# A minibinder for a bacterial plasmid stabilization protein

The starting design is a helical minibinder of 83 residues that lies against the strands, a neighbouring loop and the C-terminal end of its target, a bacterial plasmid stabilization protein.

Target sequence: MGAYEVGFGSAAVEKNFAKELSRLDRCALLRIKEAIASLGDEPRPKGKKMKALRPPIRVFAFLAQYRIRVGDYRILYDVDDEHRRVVLLALRRRSEKTYR

Starting design: MSKEVLEELLFALQDAEGAEEIANILSYLRREYPEAREFLERFFEKKGGVFYNEENYEEVIKKYLSEEDFEELIMILYKILEQ

The predicted pose of the binder on its target:
């Protein structure tokens, strides 16, 4: 029942995303993988963990229009409704800098 | 500022959970970047909010910063802070 296929837009994106995945501990990795799978079922989930990025954020040749929060991490992605794809673009950690 | 620092800072603005975090980031920008300070003062004055040293940015942001205004603010900050 996955409404959308989840993948990467390019080999470069996939390589950088995999690099960030390799830095996660096992618990964080499992949570990220579960969140990715859930995007296939609902690419624009409702609730506080999802935000539309306005303006979109450029990642290589792509524009990330959404981010979803998973603990200290954010998955940046786009949605291609025409081809029913979730396009994973970046995995980022919450900023370490305090702006006080 | 470097492009990487700029992009991280503007992502932090979009990722912020509420007005308090936005206010902290904008206050940081006002302190560190004179061009941003000048823009931010005028931007909020046009919206009816006047904040310098005496008022809480969080309250002004809650009252005067719509979603559409926030997107505009981010786009202009990109232009001001690019080298």
């Amino acid at each position: 029942m996955g409404a959308y296929e989840v993948g990467f837009g390019s080999a470069a994106v996939e390589k950088n995303f995999a690099k960030e995945l390799s830095r996660l501990d096992r618990c964080a990795l499992l949570r990220i993988k579960e969140a990715i799978a859930s995007l296939g079922d609902e690419p624009r989930p409702k609730g506080k963990k999802m935000k539309a990025l306005r303006p979109p954020i450029r990642v290589f040749a792509f524009l990330a229009q959404y981010r979803i929060r998973v603990g200290d991490y954010r998955i940046l992605y786009d949605v291609d409704d025409e081809h029913r794809r979730v396009v994973l673009l970046a995995l980022r950690r919450r900023s370490e800098k305090t702006y006080r | 500022m470097s492009k990487e620092v700029l992009e991280e800072l503007l992502f932090a603005l979009q990722d912020a959970e509420g007005a308090e975090e936005i206010a902290n980031i904008l206050s940081y920008l006002r302190r560190e970047y004179p061009e941003a300070r000048e823009f931010l003062e005028r931007f909020f004055e046009k919206k009816g909010g006047v904040f310098y040293n005496e008022e809480n940015y969080e309250e002004v942001i809650k009252k005067y910063l719509s979603e559409e205004d926030f997107e505009e603010l981010i786009m202009i900050l990109y232009k001001i802070l690019e080298q």

From the binder's helix 1, Phe11 rests on the target's Ile57, Arg74 and Leu76, while Gln14 hydrogen-bonds to the target's backbone. The binder's Asp15 and Glu17 form salt bridges with a basic patch made of Arg67, Arg69 and Arg74. Binder residues Leu9, Asn24, Ile25 and Tyr28 gather around the target's Tyr99, and helix 5 meets the target loop that carries Arg54 and Pro55.

All structures and binding effects here are computed predictions, and none has been measured. Each variant changes the binder and is compared with the baseline, meaning the best design up to that point.

## Helix 1 and the adjoining loop

Q: Going by predicted binding, is L9I a change I would regret ordering?

A: No, it improves predicted binding. Position 9 in helix 1 contacts the target's Tyr99 as either leucine or isoleucine, so the differences lie elsewhere. The binder's Phe11 now reaches target Arg92, and its Ala12 reaches Tyr99. Binder Gln14 gains a contact with target Ile57 and gives up those with Leu53 and Arg54, including the hydrogen bond to the Arg54 backbone. Isoleucine branches closer to the backbone than leucine, which may seat the helix a little differently. L9I joins the baseline.

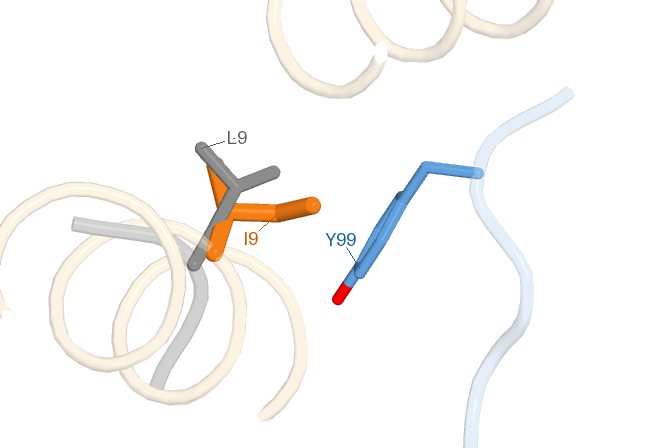
L9I beside target Tyr99, with the old side chain in gray, the new one in orange and the target in blue. In every panel, a dashed line is a polar contact in that particular model; the text goes by what most predictions agree on, which may be fewer bonds.

Q: Is the Q14E variant predicted to bind the target less well than the baseline?

A: Yes, less well. Glu14 keeps the backbone hydrogen bond to target Lys51 and the contact with Ile57, but it only rests against Pro55, where glutamine makes a hydrogen bond. The likely reason is that an amide can donate a hydrogen to proline's backbone carbonyl, whereas a charged carboxylate cannot. The salt bridge from binder Glu71 to target Arg54 also disappears. The baseline keeps Gln14.

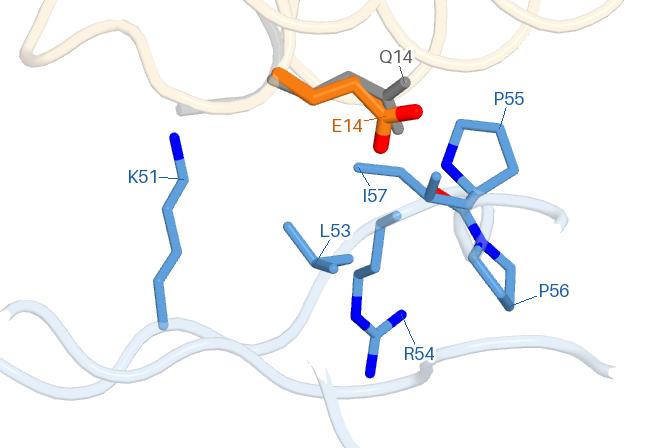
Q14E with target Lys51 and the stretch from Leu53 to Ile57.

Q: True or false: with I9F, A12L, A16E and E17H, the binder is no longer expected to bind as well as the baseline.

A: True, predicted binding is far worse. In the baseline, Ile9 and Ala12 touch target Tyr99, the Ala16 backbone bonds to target Lys51, and Glu17 pairs with target Arg67 and Arg69. The variant cannot be placed reliably on the target, so its contacts are unknown. Larger side chains may crowd Tyr99, and histidine removes a negative charge beside the arginines, but no single change can be blamed. All are discarded.

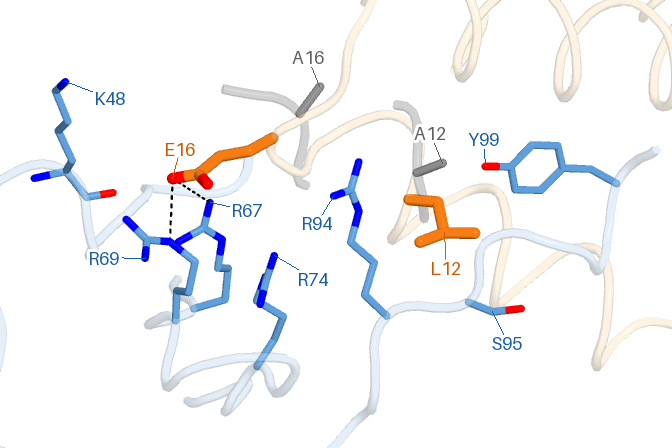
A16E and A12L, with target residues including Lys48, Arg67, Arg69, Arg74 and Tyr99.

Q: Is predicted binding lost with D15Y, A16G, E17R and E71D?

A: Yes, it declines sharply, and no dependable model of the complex emerges. The baseline's Asp15, Glu17 and Glu71 all form salt bridges with target arginines. Tyrosine removes the first charge, arginine reverses the second, and aspartate shortens the reach of the third, while glycine may loosen the loop. A poorer electrostatic match is plausible for the group as a whole. The baseline stands.

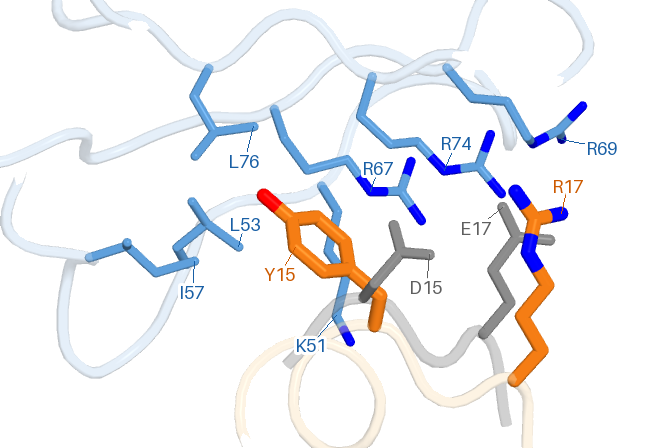
D15Y and E17R laid onto the earlier design's pose, with target residues including Lys51, Arg67, Arg69 and Arg74.

## The target's strands and C-terminal end

Q: Is modelled binding preserved, improved or reduced following F11P and N24H?

A: Greatly reduced. The baseline's Phe11 sits among target Ile57, Arg74, Leu76 and Arg92, whereas its Asn24, in helix 2, only grazes Tyr99 and Arg100. The variant has no trustworthy bound position. Proline removes the aromatic ring and tends to disrupt helices, making it the likelier cause, although this pair of changes cannot establish that. Neither is kept.

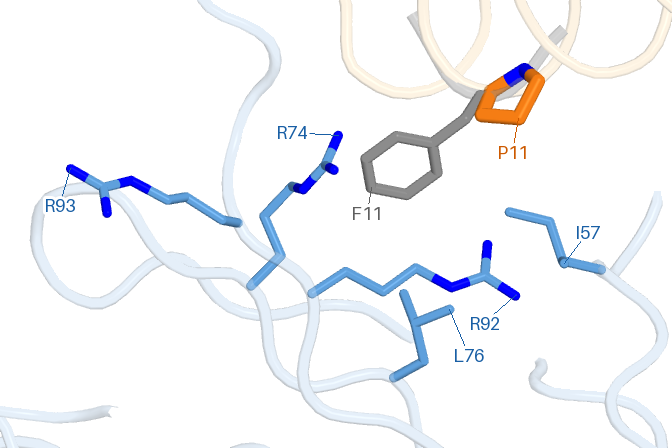
F11P with target Ile57, Arg74, Leu76, Arg92 and Arg93.

Q: Would I regret ordering A16W, N24L, I25F and M75Y together, as far as binding goes?

A: Probably, since predicted binding gets much worse. In the baseline, the Ala16 backbone bonds to target Lys51, Asn24 and Ile25 lie by target Tyr99, and Met75 leans on target Pro55. Bulky aromatic replacements could overfill these parts of the interface, but the modelled complex is too uncertain to show where, or whether, that happens. The baseline is unchanged.

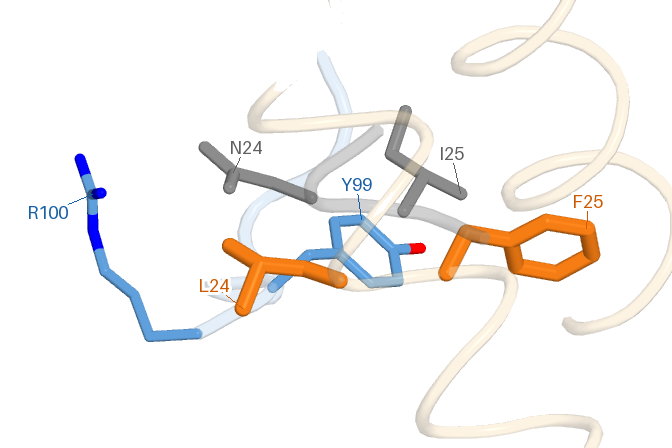
N24L and I25F superimposed on the earlier design's pose, beside target Tyr99 and Arg100.

Q: Is the N24K variant expected to bind less well than the baseline?

A: No, about as well. Asn24 brushes the target's Tyr99 and Arg100, and lysine brushes only Tyr99. The contact between binder Met75 and target Pro55 also drops away, with no evident net cost. Position 24 seems peripheral enough to accept a positive charge even near a target arginine. The baseline retains asparagine.

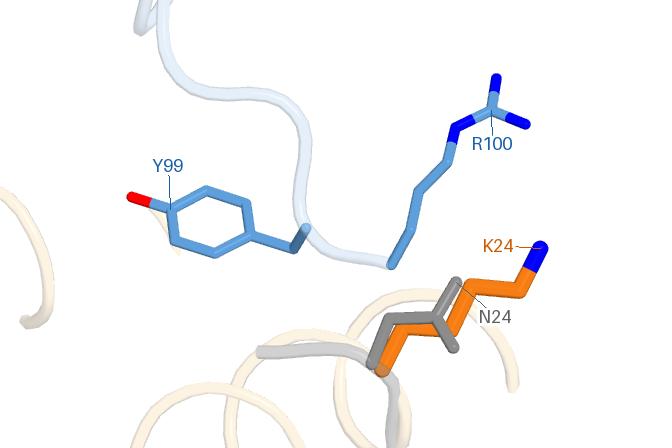
N24K next to target Tyr99 and Arg100.

Q: True or false: with E8W, Q14D, D15E and I25W, predicted binding falls short of the baseline's.

A: True, and by a wide margin. In the baseline, Glu8 hydrogen-bonds to target Ser95, Gln14 bonds to the backbone of target Pro55, Asp15 pairs with target Arg67 and Arg74, and Ile25 touches target Tyr99. The variant yields no reliable arrangement to compare. Bulky tryptophans, a missing hydrogen-bond donor at 14 and a displaced carboxylate at 15 could each contribute. None is carried forward.

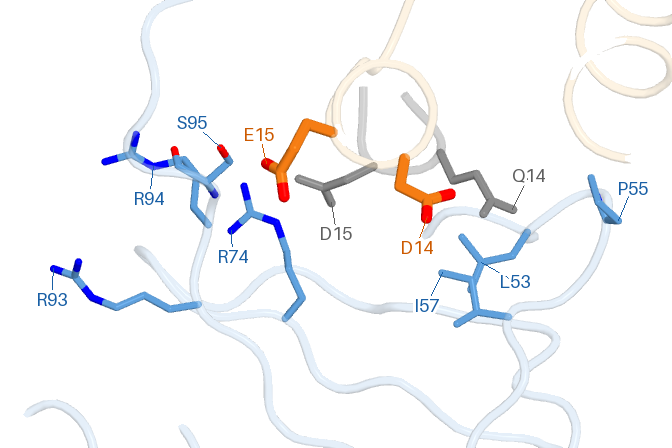
Q14D and D15E laid onto the earlier design's pose, with target residues including Leu53, Pro55, Ile57 and Arg74.

Q: Is computed binding lost with F11M?

A: Yes, it declines steeply, and the binder's placement becomes uncertain. This variant isolates position 11. Methionine is hydrophobic too, but its thin, flexible chain probably cannot replace a broad ring lying against target Ile57 and Leu76 and the long side chains of Arg74 and Arg92. Phe11 stays.

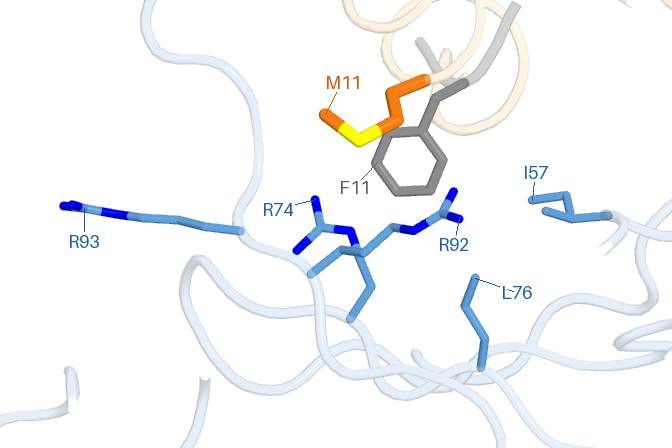
F11M among target Ile57, Arg74, Leu76, Arg92 and Arg93.

Q: Following F11E, A12S, Q14W and D15W, is predicted binding preserved, improved or reduced?

A: Reduced, severely. These changes rewrite much of the binding face of helix 1. A charge replaces the ring beside target Ile57 and Leu76, a hydroxyl appears where Ala12 meets target Tyr99, and tryptophans replace both the Gln14 amide and the Asp15 carboxylate. No credible complex results, and the individual effects cannot be separated. The variant is set aside.

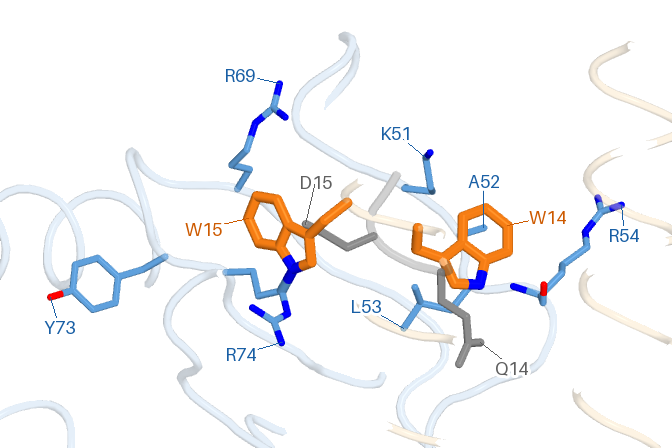
Q14W and D15W, with target residues including Lys51, Arg54, Arg69 and Arg74.

## Around the target's Pro55, Tyr99 and Ile57

Q: Judging by the predictions, would I regret ordering V5K with M75I?

A: No, the pair improves predicted binding. Position 5 in helix 1 makes no lasting contact with the target as valine or lysine, and position 75 in helix 5 touches target Pro55 as methionine or isoleucine. Binder Gln14 regains its hydrogen bond to the backbone of target Arg54. Meanwhile, binder Ala12 leaves target Tyr99, and binder Tyr28 loses a hydrogen bond to target Lys97. These mixed shifts do not clearly explain the gain or credit either change. Both enter the baseline.

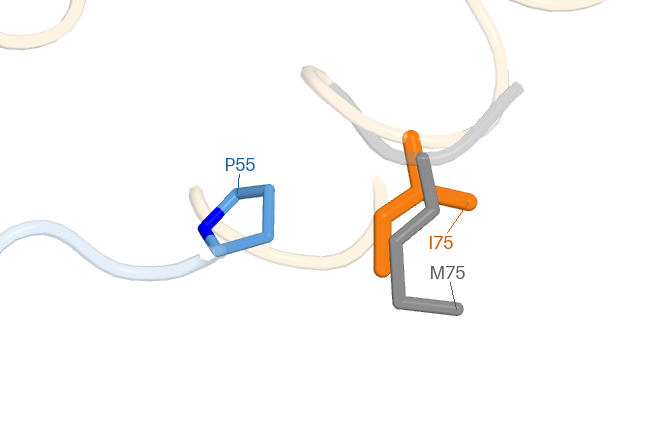
M75I beside target Pro55.

Q: Does the I25V variant bind less well than the baseline in the model?

A: No, about equally well. Valine is one carbon smaller but still reaches target Tyr99 from helix 2. Binder Ala12 gains contact with Tyr99 and binder Glu17 with target Arg69, while binder Glu21 comes near the similarly charged target Glu96. Small gains and costs may cancel. The baseline retains Ile25.

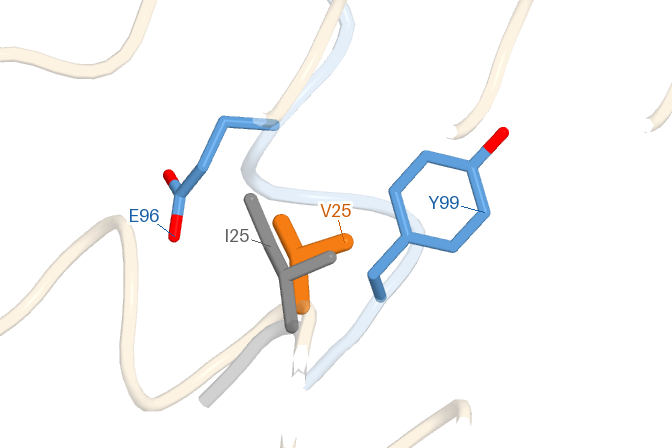
I25V with target Glu96 and Tyr99.

Q: True or false: with F11M on the baseline that now carries V5K and M75I, the binder is no longer predicted to bind as well.

A: True, it is predicted to bind far less well. This time the contacts can be compared. Met11 touches target Ile57, Arg74 and Leu76 as phenylalanine does, but exchanges Arg92 for Arg67. Binder Asp15 also loses its backbone hydrogen bond to Arg67. The same result on two baselines suggests that the ring's shape matters beyond its hydrophobicity. Phe11 is retained.

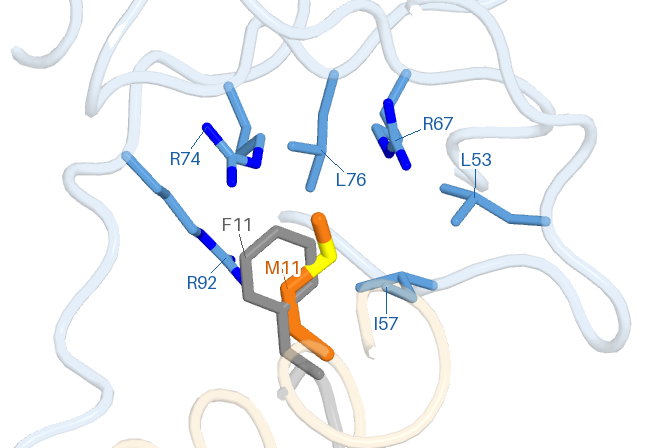
F11M with target Leu53, Ile57, Arg67, Arg74, Leu76 and Arg92.

## Along the binder's helices 2, 3 and 5

Q: Is predicted binding lost with E45S and D69N?

A: No, it is preserved. Position 45 in helix 3 and position 69 in helix 5 have no consistent contact with the target before or after, which probably explains why removing their charges matters little. Binder Gln14 picks up a contact with target Arg54 without a clear benefit. Neither change is adopted.

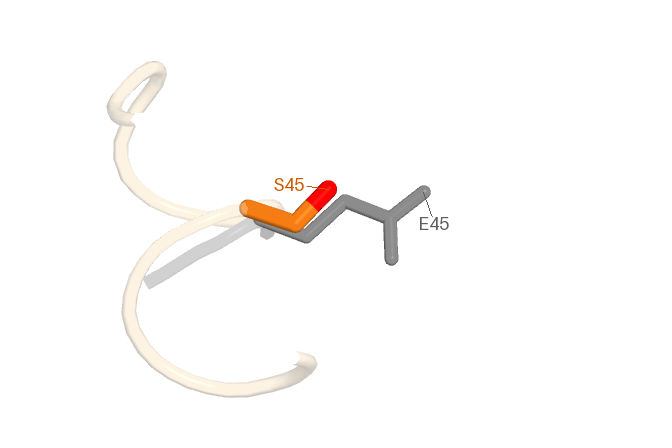
E45S, with no target residue close enough to be drawn.

Q: Is binding expected to be preserved, improved or reduced following E38D?

A: Preserved. This helix 3 residue keeps its negative charge on a shorter side chain, and neither form steadily engages the target. The interface contacts stay the same, and so does the baseline.

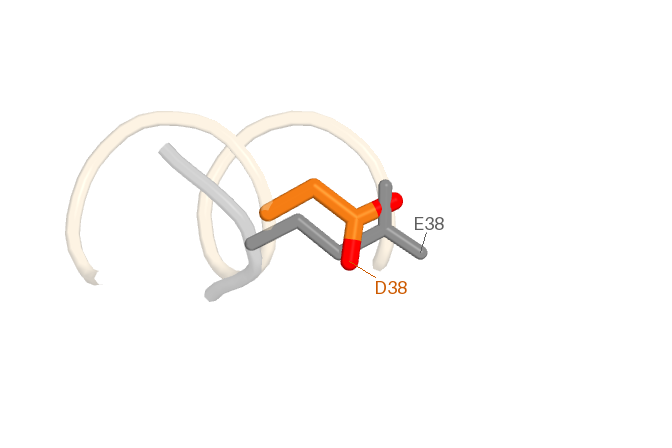
E38D, shown without target residues because none lies near enough.

Q: Is E71N something I would regret ordering, in terms of binding?

A: Probably, because predicted binding gets far worse. From helix 5, Glu71 lies against target Arg54 and Pro55 and forms a salt bridge with the arginine. The shorter, neutral asparagine hardly reaches Arg54, and binder Glu67 loses its own salt bridge to that residue. Glu71 thus appears to hold this helix against the target loop, though charge and length are altered together here. The change is dropped.

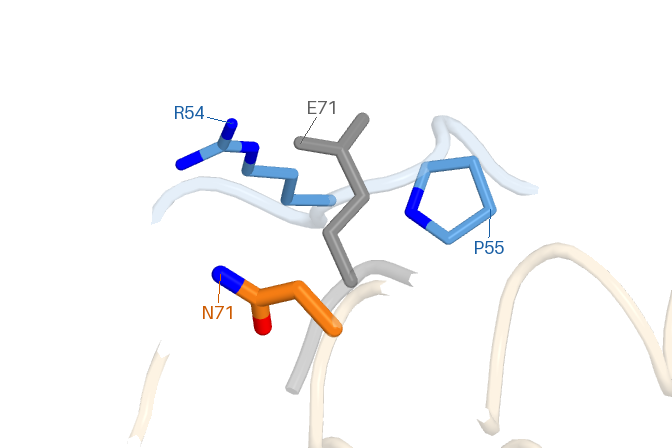
E71N beside target Arg54 and Pro55.

Q: Is a variant with N24K, I25V, Y52S and I74V predicted to bind less well than the baseline?

A: No, it is predicted to bind better. Lys24 lies against target Arg100, whereas this baseline's Asn24 contacts target Tyr99, and Val25 only skims the Tyr99 that isoleucine rests on. Val74 maintains isoleucine's contact with target Pro55, and binder loop position 52 has no steady target partner in either form.

Elsewhere, binder Glu17 and Tyr28 gain close contacts with target Arg67 and Thr98 respectively, while binder Gln14 and Arg31 lose hydrogen bonds to the target backbone at Arg54 and Arg100. N24K and I25V each make little difference alone, so the gain may come from Y52S, I74V or the combination, and the contacts do not settle which. All four are carried forward.

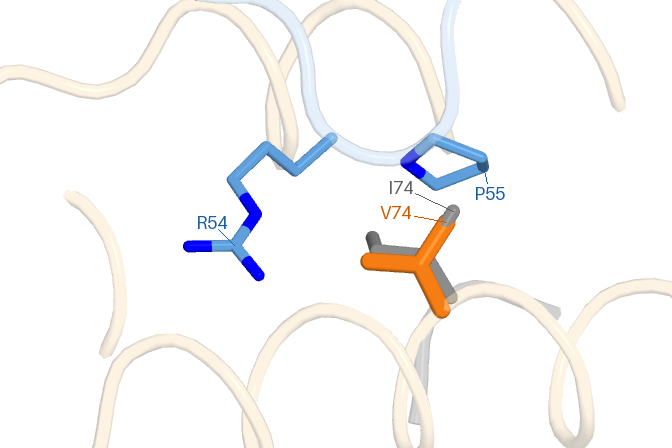
I74V beside target Arg54 and Pro55.

## The whole interface

The best design overall carries V5K, L9I, N24K, I25V, Y52S, I74V and M75I. It is predicted to bind far better than the starting design, and its interface is modelled with confidence.

Final design: MSKEKLEEILFALQDAEGAEEIAKVLSYLRREYPEAREFLERFFEKKGGVFSNEENYEEVIKKYLSEEDFEELVIILYKILEQ

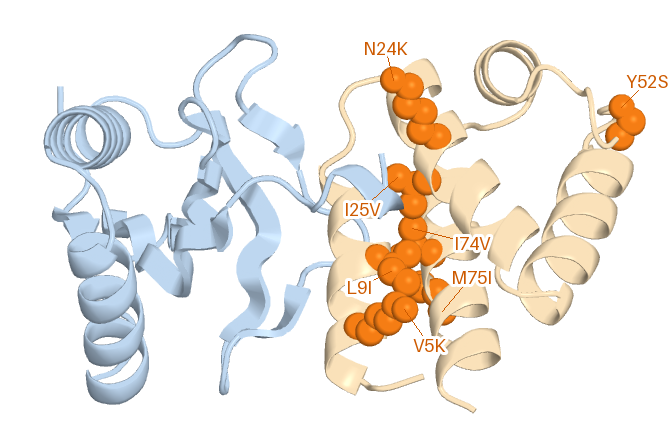
The whole final complex, with the target in pale blue, the binder in pale orange and side chains that differ from the start as orange spheres.

The predictions favor a binder that combines a well-fitted aromatic ring with acids aimed at the target's arginines. Single changes give the clearest support to three binder residues: phenylalanine at 11 against target Ile57, Arg74, Leu76 and Arg92, glutamine at 14 as a donor to the backbone of target Pro55, and glutamate at 71 opposite target Arg54. The binder's Asp15 and Glu17 complement the target's Arg67, Arg69 and Arg74, although they are altered only in groups. Binder Glu67 adds a salt bridge to Arg54 but is never varied.

Around these positions, the predictions favor compact, branched hydrophobic side chains, with binder Ile9 at target Tyr99 and binder Val74 and Ile75 at target Pro55. Helix 2 tolerates lysine at 24 and valine at 25. The predictions disfavor replacing the ring at 11, even with methionine, turning the amide at 14 into an acid, removing acids that face target arginines, and introducing several bulky side chains into the interface at once.